# A Walk Across an Antibody Interface on an S1 Domain

## The target and its site

The target was an S1 RNA-binding domain-containing protein from Bacillota, possibly a single domain of a longer chain. S1 domains are small beta-barrel folds best known for binding RNA.

Target sequence: MSIEVGNKLKGKVTGIKKFGAFVELPEGKSGLVHISEVADNYVEKVEDHLSVGDEVEVKVLSIADDGKISLSIKKAKDRPR

The binder was an antibody Fv, a heavy and a light variable domain, numbered sequentially along each chain.

Starting design: VH: EVQLVESGGGLVQPGGSLRLSCAASGFTFSDYDMSWVRQAPGKGLEWVSVIPEDGSTFYADSVKGRFTISRHNSKNTLYLQMNSLRAEDTAVYYCARLEPPDVVWGQGTTVTVSS VL: DIVMTQSPSFLSASVGDRVTITCRASQGDDDLMIAWYQQKPGKAPKLLIYAISYLGSGVPSRFSGSGSGTEFTLTISSLQPEDFATYYCQQGFMMPHQTFGQGTKLEIK

The two are predicted to dock like this:
Amino acid sequence: MSIEVGNKLKGKVTGIKKFGAFVELPEGKSGLVHISEVADNYVEKVEDHLSVGDEVEVKVLSIADDGKISLSIKKAKDRPR
Amino acid sequence: EVQLVESGGGLVQPGGSLRLSCAASGFTFSDYDMSWVRQAPGKGLEWVSVIPEDGSTFYADSVKGRFTISRHNSKNTLYLQMNSLRAEDTAVYYCARLEPPDVVWGQGTTVTVSS
Amino acid sequence: DIVMTQSPSFLSASVGDRVTITCRASQGDDDLMIAWYQQKPGKAPKLLIYAISYLGSGVPSRFSGSGSGTEFTLTISSLQPEDFATYYCQQGFMMPHQTFGQGTKLEIK
């Protein structure tokens, strides 16, 4: 699956910050899962839900003008039509 | 197009109650956390409340116990029940979908709490 | 609570100028949840930057954010006429006890 808005990809958590988690994507790319995108429930601390090295499925939310990639774990979940 | 439209604001005396509504359209409402944010005249923004998609509720300390956030997903509507209103609750109240990068705000509804 | 102090409070600049607005947190570290908003009179705020340096949707790349520790900046690389507005920084985006800077009013000469 290519890195395009709306696509789901597998990635690996490479960093944890208070505002979210950095995720390594294919071809050496990286993106951010914002804390609001970590889980369906309210997340107080990213580190309570994710650890460096975790493999996660993410949905590409946007690719900004500066090339930064925004991701979601919560929206990568399969949802019935 | 994604839209949020607030209603229910008005003039109320201290100790009174109001119920704010926010009609959402253009997105799958049940998939998003929804928030109320307010702005007092001449002041910055203040977060009031959030209701995640799982239905749990969270409040700023300044409103806890007096305000109740709720949602009716089949009606695409967010609510804020405001009880025991105080002068410091006077503000424009915004309904917001604050999940970046596609953050959406309504135009706001004005609540004035005055004797 | 974390107090956010913006500087300058007022800024006048010409179209094409590079503009920098600074926000200082009273405490914190490199991973504060920093966001920047643009607000025009009578309008709801618009998200410009979240997570220190990530652009909001549809925000042109002339806007950028940076910072670490307790000091964070919003930069407009080439000021456009539509950039007249008040700018707010914020820490604690979406979390309880969020705090906002007092605002910077940007006027175009």

The structures and outcomes discussed here were all computed, not measured; they are plausible, but nobody has checked them at the bench.

The site mixed three kinds of surface. Target Lys17, Lys18, Lys68, Lys74, Lys75, Arg79 and Arg81 made much of it positive. Target Phe19, Phe22, Leu32 and Tyr42 offered greasy or aromatic surface. Target Glu37, Asp40, Asp65 and Asp66 added negative spots. In the starting model, heavy-chain acids faced the lysines and Arg79, while light-chain residues covered most of the greasy part.

Each candidate below was built on the current lead, the best design up to that point. Its mutations come first, so there is a moment to guess before the outcome.

## Light-chain tyrosines 50 and 54

The first candidate carried light Y50A, at a framework position beside CDR-L2. It was predicted to destabilize the complex strongly, so the starting design remained the current lead. Tyr50 had rested against target His34 and hydrogen-bonded to target Ser70. The model could not place Ala50 with confidence. Alanine has neither the ring nor the hydroxyl, which probably left this spot empty.

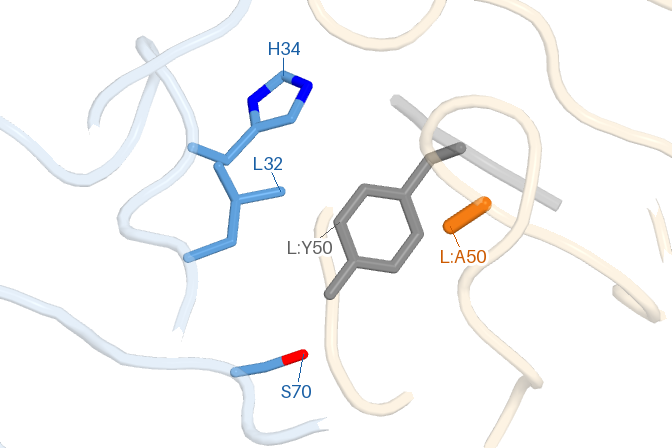
Light Y50A, with the old side chain in gray, the new one in orange, and target Leu32, His34 and Ser70 in blue. Each close-up shows one of several predicted models, with close polar atoms joined by dashes; some don't hold up in repeat predictions, and the text doesn't count them.

Next came light Y54D, in CDR-L2. Predicted affinity fell sharply, and the mutation was dropped. Tyr54 had covered target Phe22, Leu32 and Lys68, whereas Asp54 had no reliable placement. A negative charge might look attractive beside Lys68, but a small charged group is a poor replacement for an aromatic ring against Phe22 and Leu32, and that loss likely dominated.

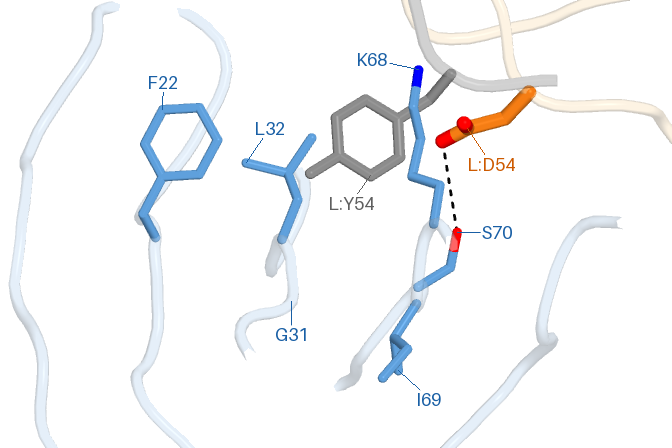
Light Y54D beside target Phe22, Gly31, Leu32, Lys68, Ile69 and Ser70.

The third candidate returned to the framework tyrosine with light Y50H. This too was predicted to be highly damaging, and the lead did not change. The contacts at stake were again those with target His34 and Ser70, and the position of His50 was uncertain in the model. Histidine keeps an aromatic ring but is smaller and lacks tyrosine's hydroxyl, so a ring alone seemed not to be enough.

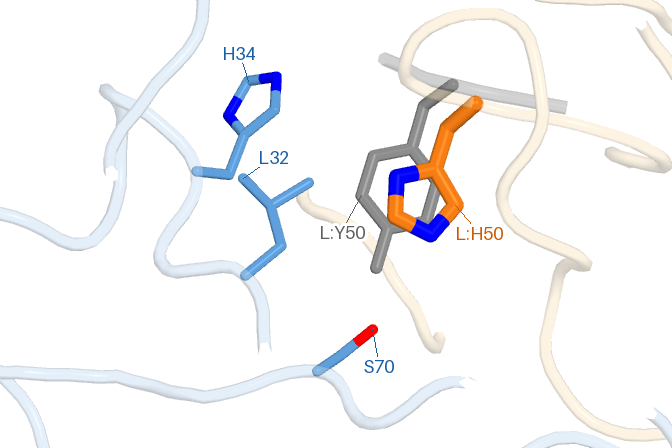
Light Y50H beside target Leu32, His34 and Ser70.

## Heavy-chain loops H1 and H2

Heavy D33P replaced an acid in CDR-H1 with proline. It was predicted to be beneficial, and D33P was carried forward in the new current lead. Residue 33 had no lasting contact with the target before or after. The differences lay elsewhere: heavy Glu99 now lay against target Ser36 and Glu37, and heavy Glu53 was no longer flagged for repulsion with target Asp40. That relief may have helped, but the contacts do not really explain the gain.

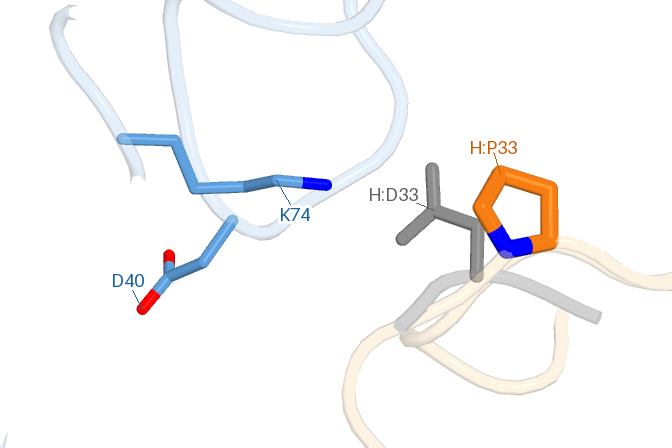
Heavy D33P, with target Asp40 and Lys74.

In CDR-H2, heavy E53D shortened an acidic side chain while keeping its charge. The mutation was predicted to be deleterious, and Glu53 stayed. Glu53 had touched target Asp40 and formed a salt bridge with target Lys74. Asp53 kept the salt bridge but lost the Asp40 contact, perhaps because it is shorter. Away from the mutation, a hydrogen bond from light Ser61 to target Asp65 also vanished.

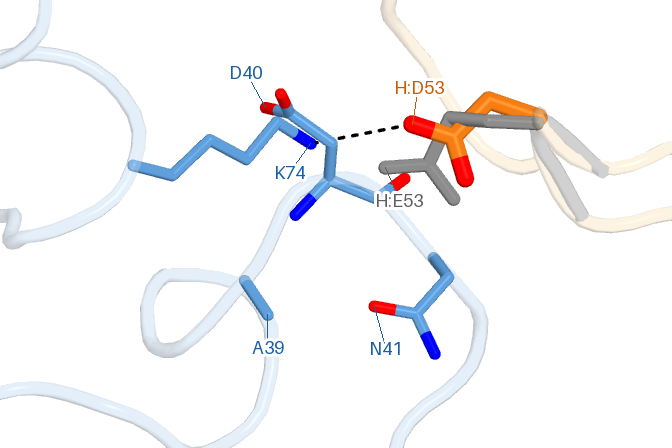
Heavy E53D, with target Ala39, Asp40, Asn41 and Lys74.

## CDR-L1 at position 33

Light M33W put a large aromatic side chain into CDR-L1. The complex was predicted to be strongly destabilized, and Met33 was retained. Met33 had nestled against target Lys18, Phe19 and Ile35, while Trp33 found no dependable position. Phe19 might seem to invite another aromatic ring, but tryptophan is much bulkier than methionine and probably did not fit the space available.

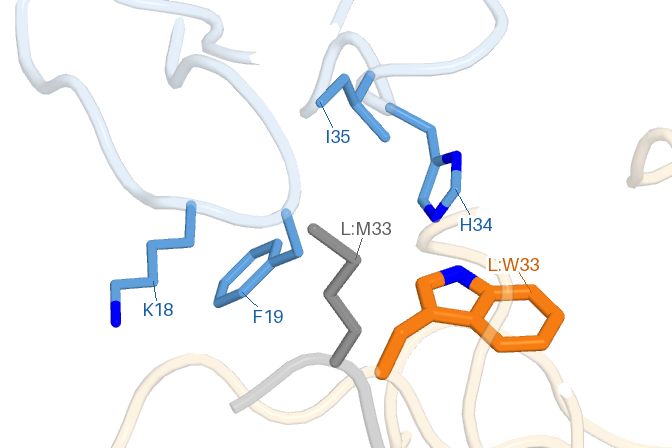
Light M33W, with target Lys18, Phe19, His34 and Ile35.

## CDR-H3, CDR-H2 and CDR-L2

The next candidate paired heavy P101S, in CDR-H3, with light S53T, in CDR-L2. Together they were predicted to stabilize the complex, and both were carried forward. Heavy Pro101 had leaned on target Leu61, and Ser101 made no lasting contact. Light Ser53 had hydrogen-bonded to target Lys68, while Thr53 only grazed Lys68 and Asp66. Heavy Pro100 gained contact with target Glu37, but heavy Asp31, Glu53 and Glu99 each lost one. On contacts alone this looks like a net loss, so the improvement remains unexplained, and neither mutation can claim it.

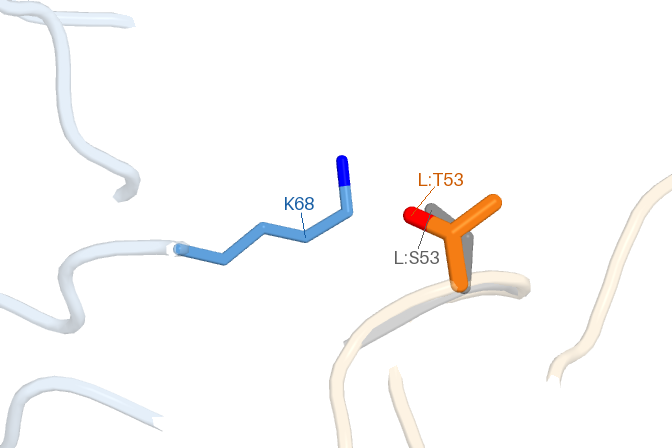
Light S53T, with target Lys68.

Heavy P52G + light Y54W then changed CDR-H2 and CDR-L2 at once. The pair was predicted to be severely deleterious, and neither mutation was kept. Heavy residue 52 made no lasting contact in either version. Trp54 actually touched more of the target than Tyr54 had, adding Phe22, Gly31 and Ile69 to Leu32 and Lys68, and heavy Ser30 and Asp31 gained bonds to target Arg81. Meanwhile, light Ile52 lost its hold on target Phe19. Tryptophan's extra bulk may have pushed that neighbor away, though the glycine could also have contributed. More contacts did not mean a better prediction.

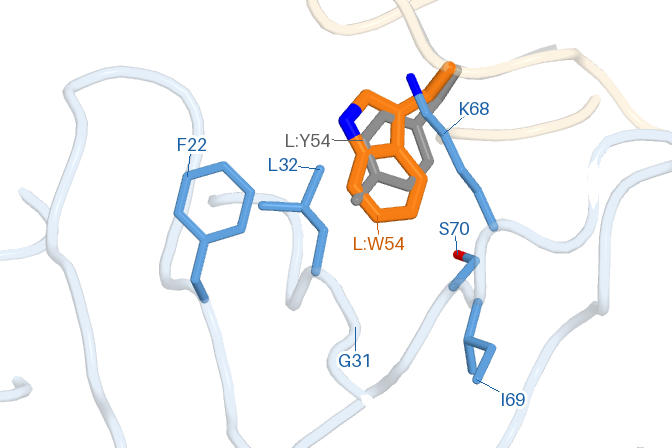
Light Y54W, with target Phe22, Gly31, Leu32, Lys68, Ile69 and Ser70.

## Around target Tyr42

Light P96A trimmed a proline in CDR-L3. It was predicted to be advantageous and joined the current lead. Pro96 had sat against target Tyr42; Ala96 instead made a hydrogen bond to Tyr42 through its own backbone. Proline's backbone is more limited in hydrogen bonding than alanine's, which fits the change. Light Leu55 also came into contact with target Asp65.

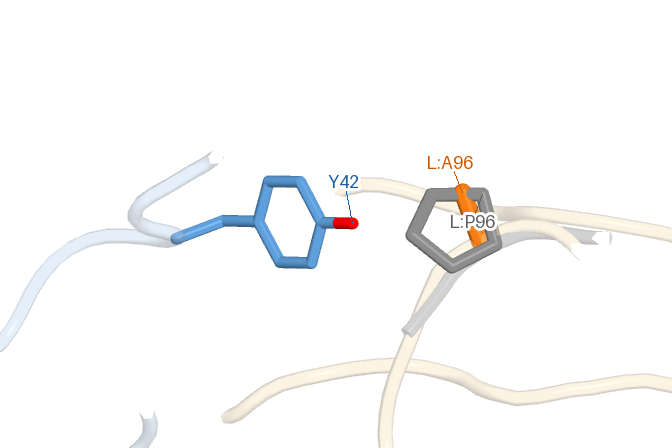
Light P96A, with target Tyr42.

Heavy E53D now appeared again, this time on a lead that also contained P101S, S53T and P96A. Here it was predicted to be neutral, and the lead kept Glu53. Both acids made the salt bridge with target Lys74. In this lead Glu53 was no longer touching target Asp40, so the shorter side chain probably had less to lose than before. The same mutation can matter differently as its surroundings change.

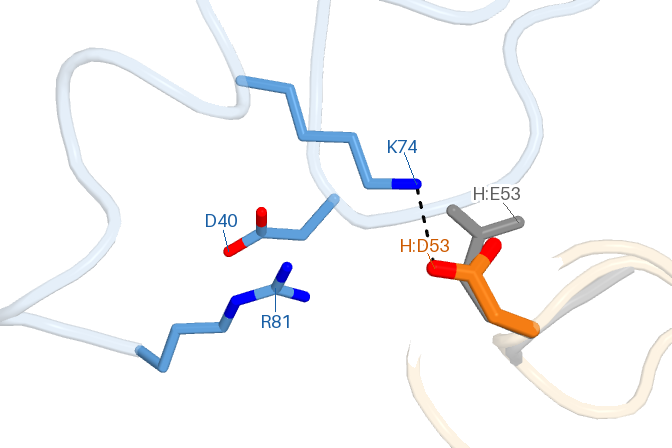
Heavy E53D in the later lead, with target Asp40, Lys74 and Arg81.

Heavy F58L + heavy S101G altered CDR-H2 and CDR-H3. Predicted affinity fell, and both changes were left behind. Leu58 still lay against target Tyr42, as Phe58 had, but without an aromatic ring to set against the tyrosine's. Ser101 had only brushed target Ser62, and Gly101 made no lasting contact. Light Leu55 lost target Asp65 as well. The missing ring is a plausible cause, but the two mutations were never separated.

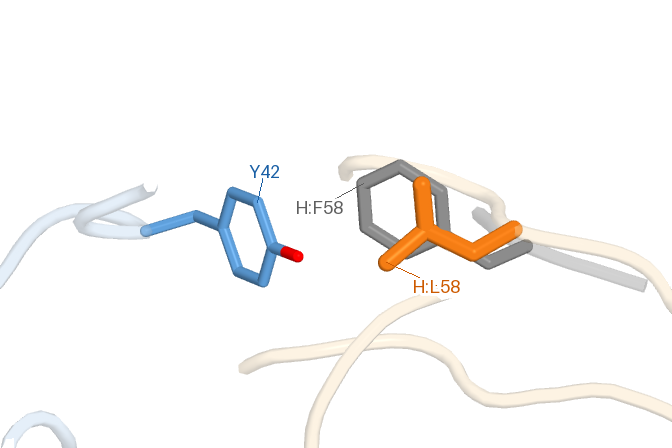
Heavy F58L, with target Tyr42.

## Around target Phe19

CDR-L1 came up again with light M33Y. It was predicted to be highly damaging, so Met33 stayed in the lead. Tyr33 touched target Phe19 and His34 but gave up Lys18 and Ile35. Around it, light Tyr50 lost its hydrogen bond to target Ser70, and light Leu55 and Ser61 lost contacts with target Asp65. As with tryptophan, a large ring was probably too big here and disturbed its neighbors.

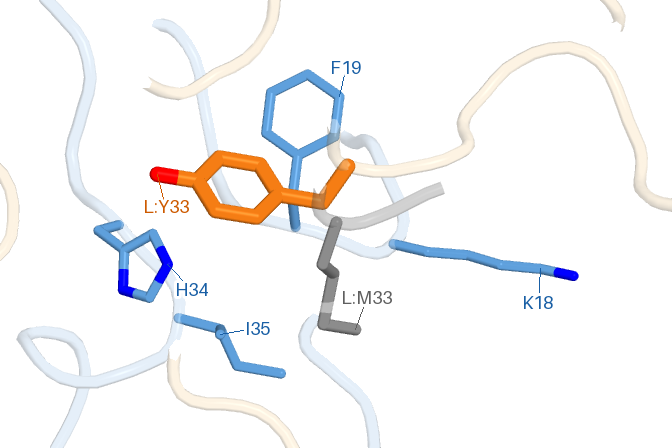
Light M33Y, with target Lys18, Phe19, His34 and Ile35.

Light D31T + light Y54N changed CDR-L1 and CDR-L2. The complex was predicted to be strongly destabilized, and neither mutation was adopted. Asp31 had rested against target Phe19, and Tyr54 had covered Phe22, Leu32 and Lys68; neither replacement could be positioned reliably. Asparagine, like aspartate, lacks the broad ring that suits this patch. The share due to D31T is unknown.

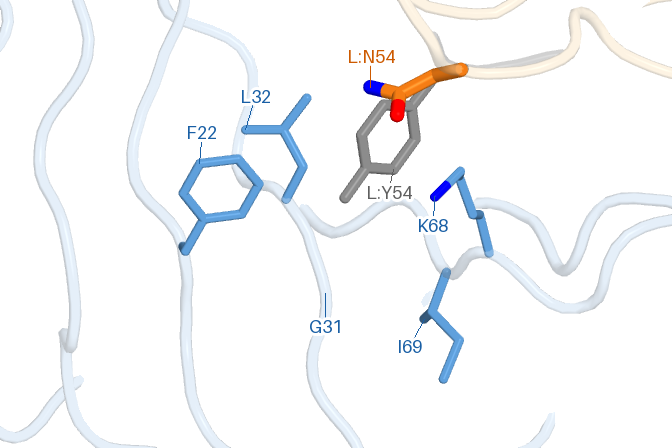
Light Y54N laid onto the earlier design's pose, with target Phe22, Gly31, Leu32, Lys68 and Ile69.

Light I52Q + light T53K placed two more polar side chains in CDR-L2. This was predicted to be very damaging, and Ile52 and Thr53 remained. Ile52 had pressed against target Phe19, and Thr53 had sat near Asp66 and Lys68. Neither new side chain had a trustworthy placement. Glutamine is a poorer match for greasy Phe19, and a lysine near Lys68 risks repulsion, but the model cannot say which mattered more.

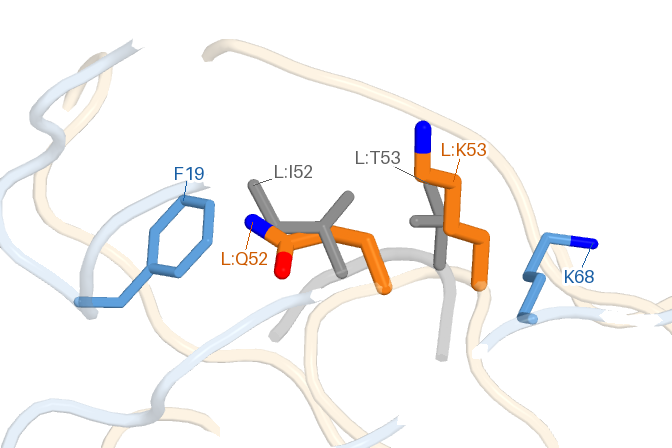
Light I52Q and T53K, with target Phe19 and Lys68.

## CDR-L1 and its light-chain partners

Light M33D + light M95Q exchanged two methionines, in CDR-L1 and CDR-L3, for polar residues. Together they were predicted to be beneficial, and both entered the current lead. Asp33 kept contact with target Phe19 and gained a hydrogen bond to target His34. Gln95 stayed against target Ile35 and gained a hydrogen bond to Tyr42. Light Phe93 also met His34, although heavy Glu99 again sat close to the like-charged Glu37. Two compact polar groups finding polar partners is a reasonable explanation, but the credit is shared.

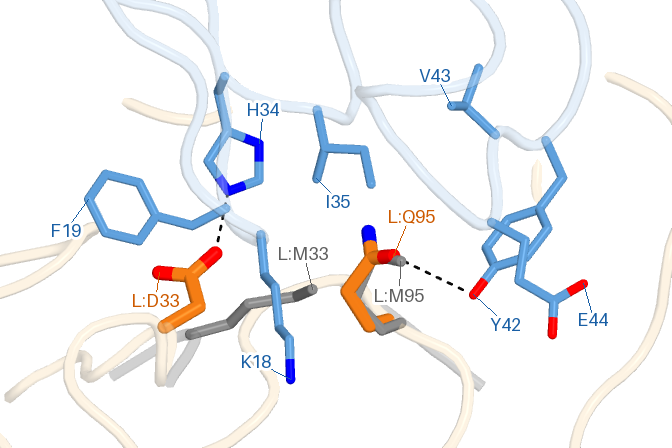
Light M33D and M95Q, with target Lys18, Phe19, His34, Ile35, Tyr42, Val43 and Glu44.

Light D29Y + light Y54D combined a CDR-L1 change with a familiar one in CDR-L2. The pair was predicted to be strongly destabilizing, and the lead was unchanged. Asp29 had formed a salt bridge with target Lys18, which uncharged Tyr29 could not do; it merely skimmed that lysine. Asp54 kept only marginal contact with Leu32 and Lys68 and lost Phe22. Y54D had already done serious predicted harm alone, so the effect of D29Y cannot be judged.

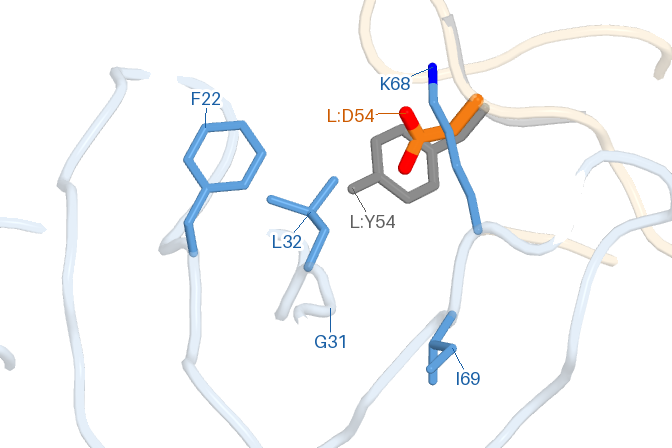
Light Y54D, with target Phe22, Gly31, Leu32, Lys68 and Ile69.

The overall best was therefore the lead carrying heavy D33P and P101S with light M33D, S53T, M95Q and P96A. Its predicted improvement over the starting design was large.

Final design: VH: EVQLVESGGGLVQPGGSLRLSCAASGFTFSDYPMSWVRQAPGKGLEWVSVIPEDGSTFYADSVKGRFTISRHNSKNTLYLQMNSLRAEDTAVYYCARLEPSDVVWGQGTTVTVSS VL: DIVMTQSPSFLSASVGDRVTITCRASQGDDDLDIAWYQQKPGKAPKLLIYAITYLGSGVPSRFSGSGSGTEFTLTISSLQPEDFATYYCQQGFMQAHQTFGQGTKLEIK

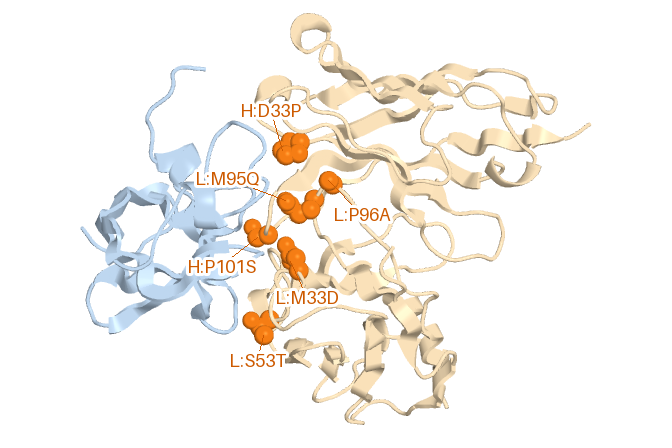
The whole final complex, with the target in pale blue, the binder in pale orange, and side chains that differ from the start as orange spheres.

## What this target wants from a binder

The predictions favor a light chain that keeps its tyrosines. At light 54, a tyrosine should cover target Phe22, Leu32 and Lys68: aspartate failed there alone, and asparagine and tryptophan failed in pairs. At light 50, tyrosine outperformed both alanine and histidine, and its hydrogen bond to target Ser70 persisted in the final model. Light Ile52 seems best left greasy near target Phe19, although it was only tested alongside T53K.

At light 33, the predictions favor something compact. Tryptophan and tyrosine were both damaging, while aspartate did well alongside M95Q. In CDR-L3, alanine at 96 and, more tentatively, glutamine at 95 suit target Tyr42 through hydrogen bonds.

On the heavy chain, an acid at 53 should face target Lys74, with glutamate the safer choice and aspartate sometimes tolerated. Asp31 and Glu99 likewise pair with target Arg79 and Lys75, though neither was varied. Phe58 is worth keeping against Tyr42, with the caution that its replacement was tested only in a pair. Proline at heavy 33 was favored without a clear contact-based reason.

What to avoid follows from this: small or charged groups in place of the light-chain tyrosines, bulky rings at light 33, and counting contacts as if more were always better.